Nanobody substitutions against a Mesorhizobium soli aminotransferase domain

The target is an aminotransferase class I/class II large domain-containing protein from Mesorhizobium soli. Its sequence, which may represent a single domain, is: MLGQRVATLALQQEKRAYIVARNRALLARNVERLSAWIEAHTPMFHWIAPQAGAMAFLRYNLPIPSEELSRRLRETQSVFVVAGSWFGLDGHLRLGIGGDPDHFAEALRRIELFLAQEFSERA

The binder is a 115-residue nanobody, numbered straight along its chain rather than by an antibody scheme. Its starting sequence is: QVQLQESGGGLVQPGGSLRLSCAASGSIISRYNVGWYRQPPGKQREWVATILTNGMTGYADSVKGRFAISRDNAKNTVYLQMNDLKPEDTAVYYCNAYTSYSQSWGQGTQVTVSS

Modelled complex:
Amino acid sequence: MLGQRVATLALQQEKRAYIVARNRALLARNVERLSAWIEAHTPMFHWIAPQAGAMAFLRYNLPIPSEELSRRLRETQSVFVVAGSWFGLDGHLRLGIGGDPDHFAEALRRIELFLAQEFSERA
Amino acid sequence: QVQLQESGGGLVQPGGSLRLSCAASGSIISRYNVGWYRQPPGKQREWVATILTNGMTGYADSVKGRFAISRDNAKNTVYLQMNDLKPEDTAVYYCNAYTSYSQSWGQGTQVTVSS
């Protein structure tokens, strides 16, 4: 009885350690991709360094409030971001960056498409 | 901190035009992004238009093509030109000047569109 409970706890701890390491690797890839993406879109977007979790805070320089930007991204591109007005900072978005890197890369491509359609500097 | 005063509201017939003014004091308006919002009777406040410090403009779908936002730095004022007004444009109109760190609101000006 006790020996099985100890082995079960050890296996659970091993599984948690594997999940944590994998999640950190996914996050690192997404952070690298997002950083390059922001640099390519200066001065339209600015990075606010993340301090916790799998979230990134972006300031944007677009003539649209964050609630409307979030709504349009969701409705036209199926991209889900949190409007900065929800956390008291309009002109900002919060992005989840802890997920699958291919899905995150696709989300960034869809944001680029949206920007080209709505805020193109070239007609 | 910037202080804002809206003016130019009033009663107008459908199809008419009004120009709203958002006059700034206490700071230079060109340092701020400026938005117009409106609150129709019994409804929540909704975004109308925004002009950025770099001059880029954006509009809500319901007003695109009829309204134009502009800035006159010499008069320290942002304008909302409203053309082809409709009864659904009836609202209190507010201007908002903001940066990444702060925002200020005006007290509002009433626009009423009725026959």

The site centres on a target loop running from Asn61 to Pro65, followed by a helix bearing Glu68 and Arg72. Every structure and outcome here is computed, and none is measured.

In the starting design, which is the first lead, the binder's CDR2 residues Thr50, Leu52 and Met56 gather around target Pro63, with Leu52 also meeting target Asn61 and Leu62. The binder's framework Trp47 lies against target Ile64, Pro65 and Glu68. Target Arg72 hydrogen-bonds to the backbone of binder Tyr59, forms a salt bridge with binder Asp61, and sits near the positive charge of binder Lys64.

Is predicted binding gained or reduced with M56V + T57E? Reduced, so the starting design remains the current lead. Binder Val56 rests against target Pro63 as methionine does, and position 57 only grazes that proline as either threonine or glutamate. A short, branched valine may fit less well than flexible methionine, or the added charge may be unwelcome, but the contacts do not settle it.

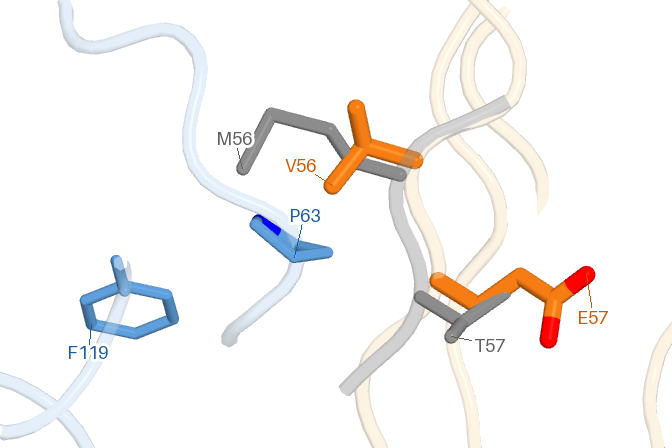
M56V + T57E near target Pro63 and Phe119, with old side chains in gray, new ones in orange and target residues in blue. Dashes in these pictures mark polar contacts in a single prediction; the description keeps to bonds found in a majority of the models.

Is the T50W + L52M design a poorer binder than the current lead? Yes, it is predicted to be far poorer. The lead's Thr50 and Leu52 both sit against target Pro63, whereas the new design cannot be placed reliably on the target. Tryptophan's large ring may crowd the loop, although its effect cannot be separated from that of Met52.

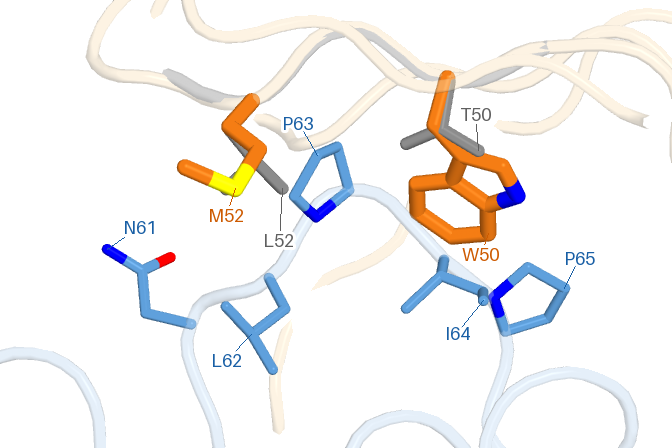
T50W + L52M, overlaid on the earlier design's pose, beside target Asn61 through Pro65.

Following T50M + Y59V, how does the binder compare with the current lead? It is expected to bind comparably, and the lead stands. Binder Met50 reaches beyond threonine's contact with target Pro63 to Ile64 and Pro65, while Val59 lacks tyrosine's backbone hydrogen bond to target Arg72. Elsewhere, binder Tyr98 settles against target Asp90, and binder Lys64 is no longer near Arg72. The gains and the lost bond may roughly cancel.

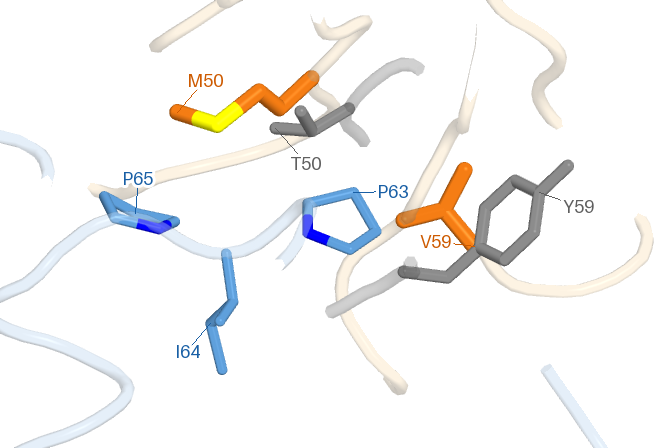
T50M + Y59V with target Pro63, Ile64 and Pro65.

If you tried Y98Q, what outcome would you anticipate? An improvement is predicted, and this design becomes the current lead. Tyr98, in the binder's CDR3, has no consistent contact in the previous lead, while glutamine brushes target Asp90. A slimmer side chain with an amide that can donate hydrogen bonds plausibly suits this acidic loop residue, though so light a contact is only a partial explanation.

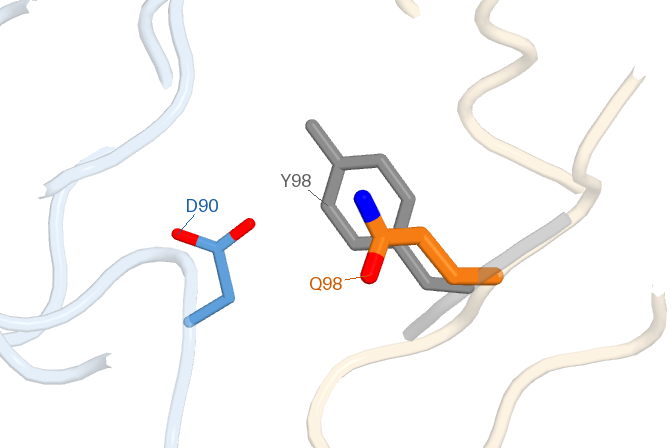
Y98Q beside target Asp90.

What happens to binding in the N54D design? It is predicted to fall sharply, so the substitution is not kept. Binder Asn54, in CDR2, only skims target Asn61, yet with aspartate no dependable complex emerges. The swap adds a negative charge with almost no change in size, and the faint original contact does not explain why it costs so much in this sequence.

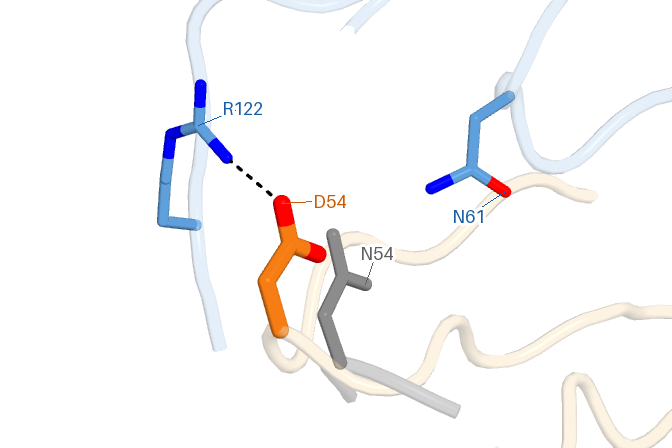
N54D with target Asn61 and Arg122.

Claim: the L52F design is a better binder than the current lead. Agree or disagree? Disagree; it is predicted to bind far worse. Binder Leu52 fits against target Asn61, Leu62 and Pro63, and with phenylalanine the binder's placement becomes uncertain. Both side chains are hydrophobic, so the likely difficulty is shape: a broad, rigid ring may not fit so close to the loop.

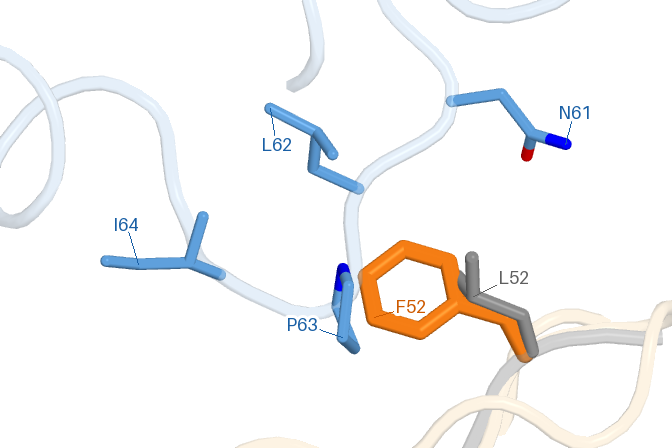
L52F, overlaid on the earlier design's pose, beside target Asn61 through Ile64.

Is predicted binding gained or reduced with M56I + S100L? Reduced, and the lead is unchanged. Binder Ile56 keeps methionine's contact with target Pro63. In CDR3, Leu100 lies against target Arg59 and His92, where serine hardly reaches Arg59, and binder Asp61 is no longer close to the like-charged target Glu68. These changes look helpful and do not account for the decline. Isoleucine, like valine, branches near the backbone, which may suit position 56 poorly, but neither is tested alone.

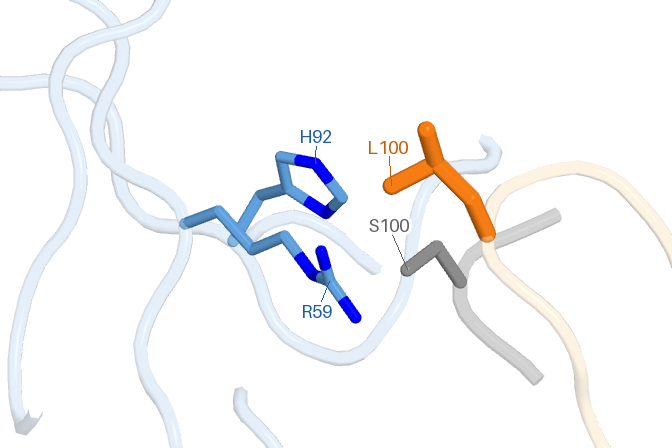
S100L with target Arg59 and His92.

Is the L52P + G55F design a poorer binder than the current lead? Yes, the prediction is much poorer. In the lead, binder Leu52 lines the target loop and Gly55 makes no lasting contact, but the new design has no trustworthy bound arrangement. Proline restricts the backbone and replacing glycine removes flexibility, so either substitution could distort the CDR2 turn.

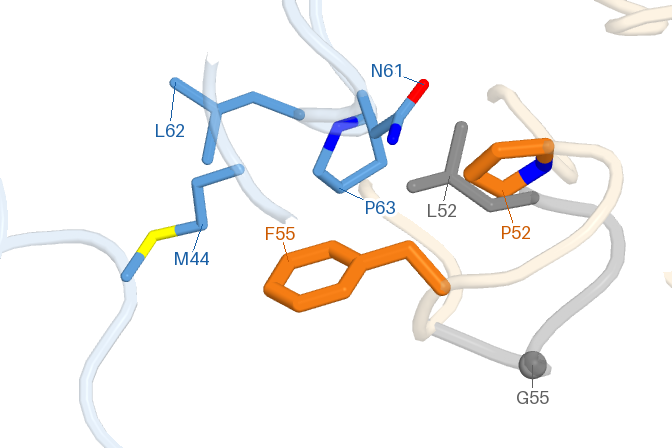
L52P + G55F with target Met44, Asn61, Leu62 and Pro63.

Following L52N + S100K, how does the binder compare with the current lead? It is predicted to bind better, and both substitutions join Y98Q in the lead. Binder Asn52 keeps leucine's contact with target Pro63, gives up Leu62, and hydrogen-bonds to the backbone of target Asn61. Binder Asn33, in CDR1, and Thr53 also gain hydrogen bonds to Asn61, suggesting that a compact polar residue lets a network form along this loop edge. Binder Lys100 makes fuller contact with target Arg59 than serine does, despite their shared positive charge. The network is an attractive explanation, but neither substitution can be credited alone.

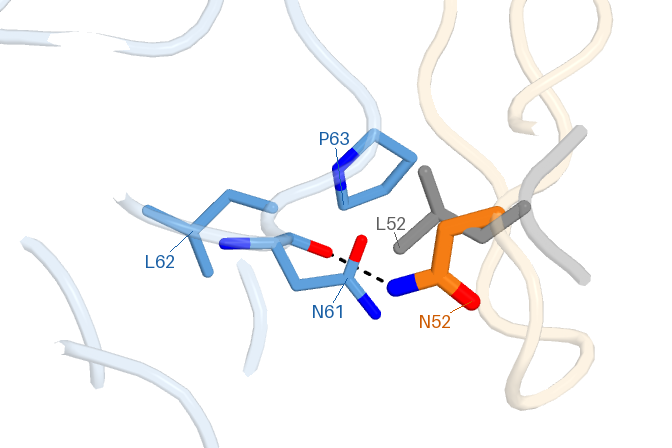
L52N beside target Asn61, Leu62 and Pro63.

If you tried G58D + Y101R, what outcome would you anticipate? A steep decline is predicted. The lead's Gly58 lightly touches target Pro63 and its Tyr101 lightly touches target Leu89, while the new design cannot be positioned with any certainty. Both substitutions put charge beside nonpolar target residues, and aspartate also needs room that glycine does not, so either could be responsible.

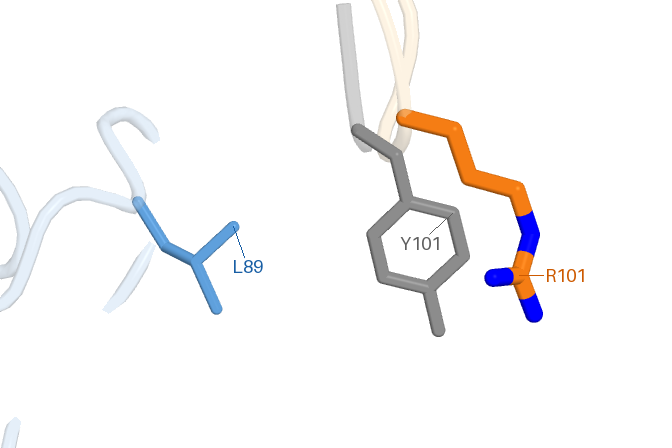
Y101R, overlaid on the earlier design's pose, near target Leu89.

What happens to binding in the T50V + Y101E design? Computed binding goes down a long way. Binder Val50 meets target Pro63 just as threonine does, and Glu101 loses tyrosine's slight contact with target Leu89. Such small contact changes leave the size of the drop unexplained. Losing threonine's hydroxyl, or trading an aromatic ring for an acid near the target loop that carries Asp90, may matter.

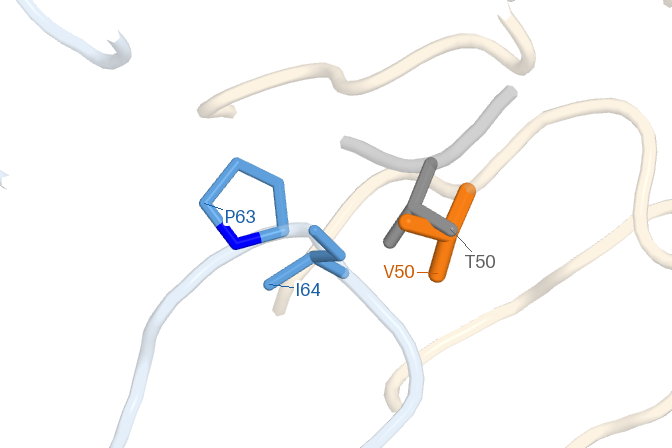
T50V beside target Pro63 and Ile64.

Claim: the T50P + Y101F design is a better binder than the current lead. Agree or disagree? Disagree; it is expected to bind much worse. The lead's Thr50 adjoins target Pro63 and its Tyr101 grazes target Leu89, but the new complex is too uncertain to read contacts from. Phenylalanine removes only a hydroxyl, whereas proline removes a backbone hydrogen-bond donor and may disturb the start of CDR2. Proline is the likelier cause, though that is not isolated.

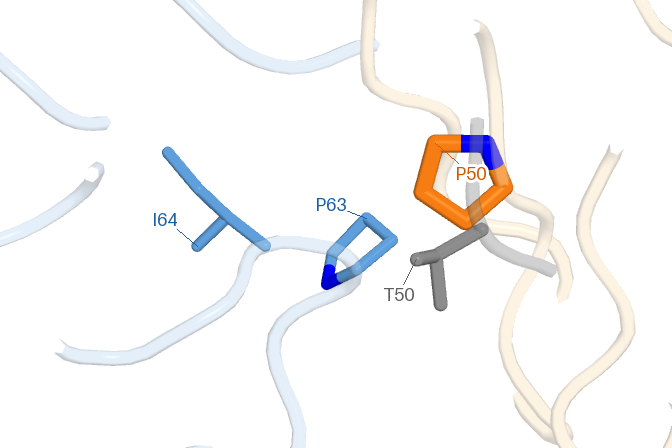
T50P beside target Pro63 and Ile64.

Is predicted binding gained or reduced with N54Q? Neither; it is about unchanged, and the lead keeps asparagine. Binder Asn54 now skims target Met44 and Asn61, and glutamine skims only Asn61. A slightly longer neutral amide at the rim of the interface apparently makes little difference.

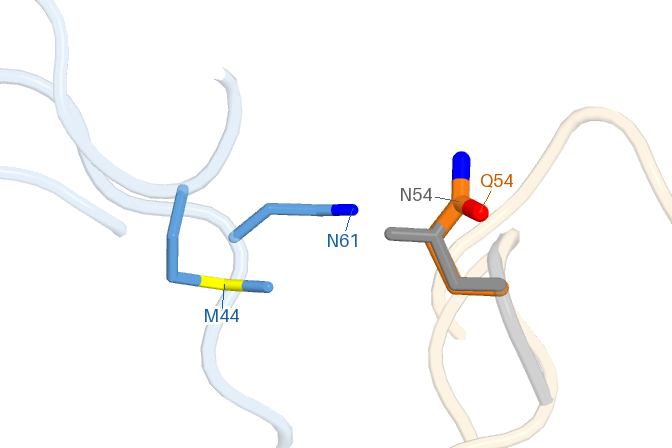
N54Q with target Met44 and Asn61.

Is the N33Y + N52F design a poorer binder than the current lead? Yes, it is predicted to be far poorer, with no reliable placement on the target. Both binder asparagines hydrogen-bond to target Asn61 in the lead, and Asn52 also contacts Pro63. Aromatic rings probably disrupt those bonds and crowd the loop, in keeping with the earlier result for phenylalanine alone at position 52.

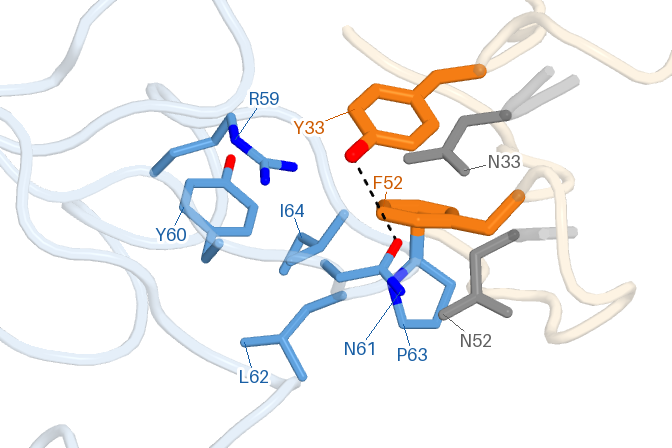
N33Y + N52F with target Arg59 through Ile64.

Following T57I + G58L, how does the binder compare with the current lead? Its modelled binding is far worse. Binder Thr57 and Gly58 lie at the edge of target Pro63, but after substitution the nanobody shifts. Leu58 rests on target Phe119, and Ile57 brushes target Glu118, Phe119 and Glu121. The original orientation may have no room for a side chain at position 58, which would also fit the design containing G58D.

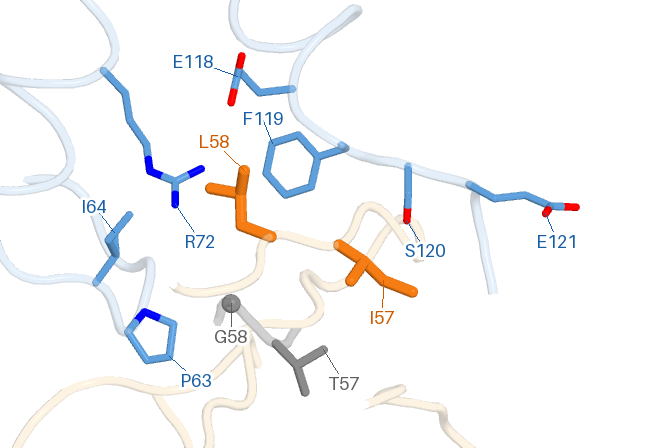
T57I + G58L with target Pro63, Ile64, Arg72 and Glu118 through Glu121.

If you tried N54D + T99D, what outcome would you anticipate? An improvement is predicted, and this design becomes the current lead. Binder Asp54 keeps asparagine's faint contact with target Asn61 and loses the one with Met44, while position 99 has no consistent contact before or after. The contacts do not explain the gain. N54D alone is strongly disfavored in the earlier lead, so either T99D or the intervening L52N + S100K may change how it is tolerated. A substitution's effect can depend on the sequence around it.

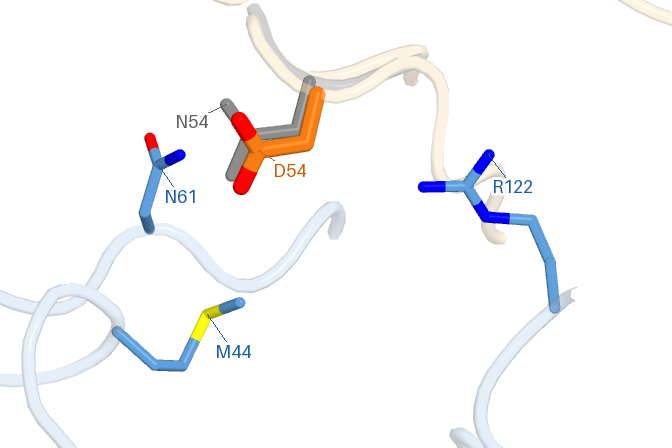
N54D with target Met44, Asn61 and Arg122.

The best design overall carries L52N + N54D + Y98Q + T99D + S100K and is predicted to bind far better than the start, with a confidently modelled interface. Its sequence is: QVQLQESGGGLVQPGGSLRLSCAASGSIISRYNVGWYRQPPGKQREWVATINTDGMTGYADSVKGRFAISRDNAKNTVYLQMNDLKPEDTAVYYCNAQDKYSQSWGQGTQVTVSS

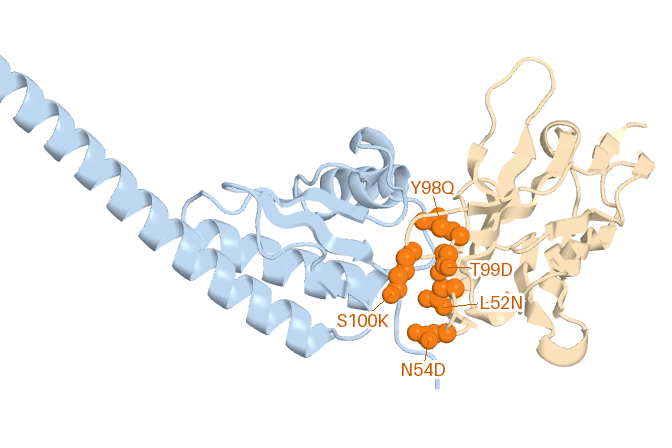
The whole final complex, with the target in pale blue, the binder in pale orange and side chains that differ from the start as orange spheres.

The predictions favor a binder that surrounds target Pro63 closely and offers hydrogen bonds to target Asn61. Binder Thr50, Asn52 and Met56 enclose the proline, with the flexible methionine also reaching target Phe119, while the compact polar Asn33, Asn52 and Thr53 bond to Asn61. Toward the helix, the binder's aromatic Trp47 covers target Ile64, Pro65 and Glu68, and its Tyr59 backbone bonds to target Arg72. Its acidic Asp61 pairs with target Arg71 and Arg72 despite lying near Glu68. Trp47 and Asp61 are never varied, so their value is inferred from contacts alone.

In CDR3, the predictions favor glutamine at 98, which in the final model lies against target Asp90 and hydrogen-bonds to its backbone. Binder Lys100 rests along target Arg59 and Tyr101 against target His92, though neither position is varied alone. Aspartates at binder positions 54 and 99 are favored only as a pair, in a design already carrying Asn52 and Lys100.

The clearest thing to avoid is phenylalanine at binder position 52. With less certainty, because the substitutions come in pairs, the predictions also disfavor proline at 50 or 52, tryptophan or valine at 50, tyrosine at 33, valine or isoleucine at 56, and replacement of Gly55, Gly58 or Tyr101.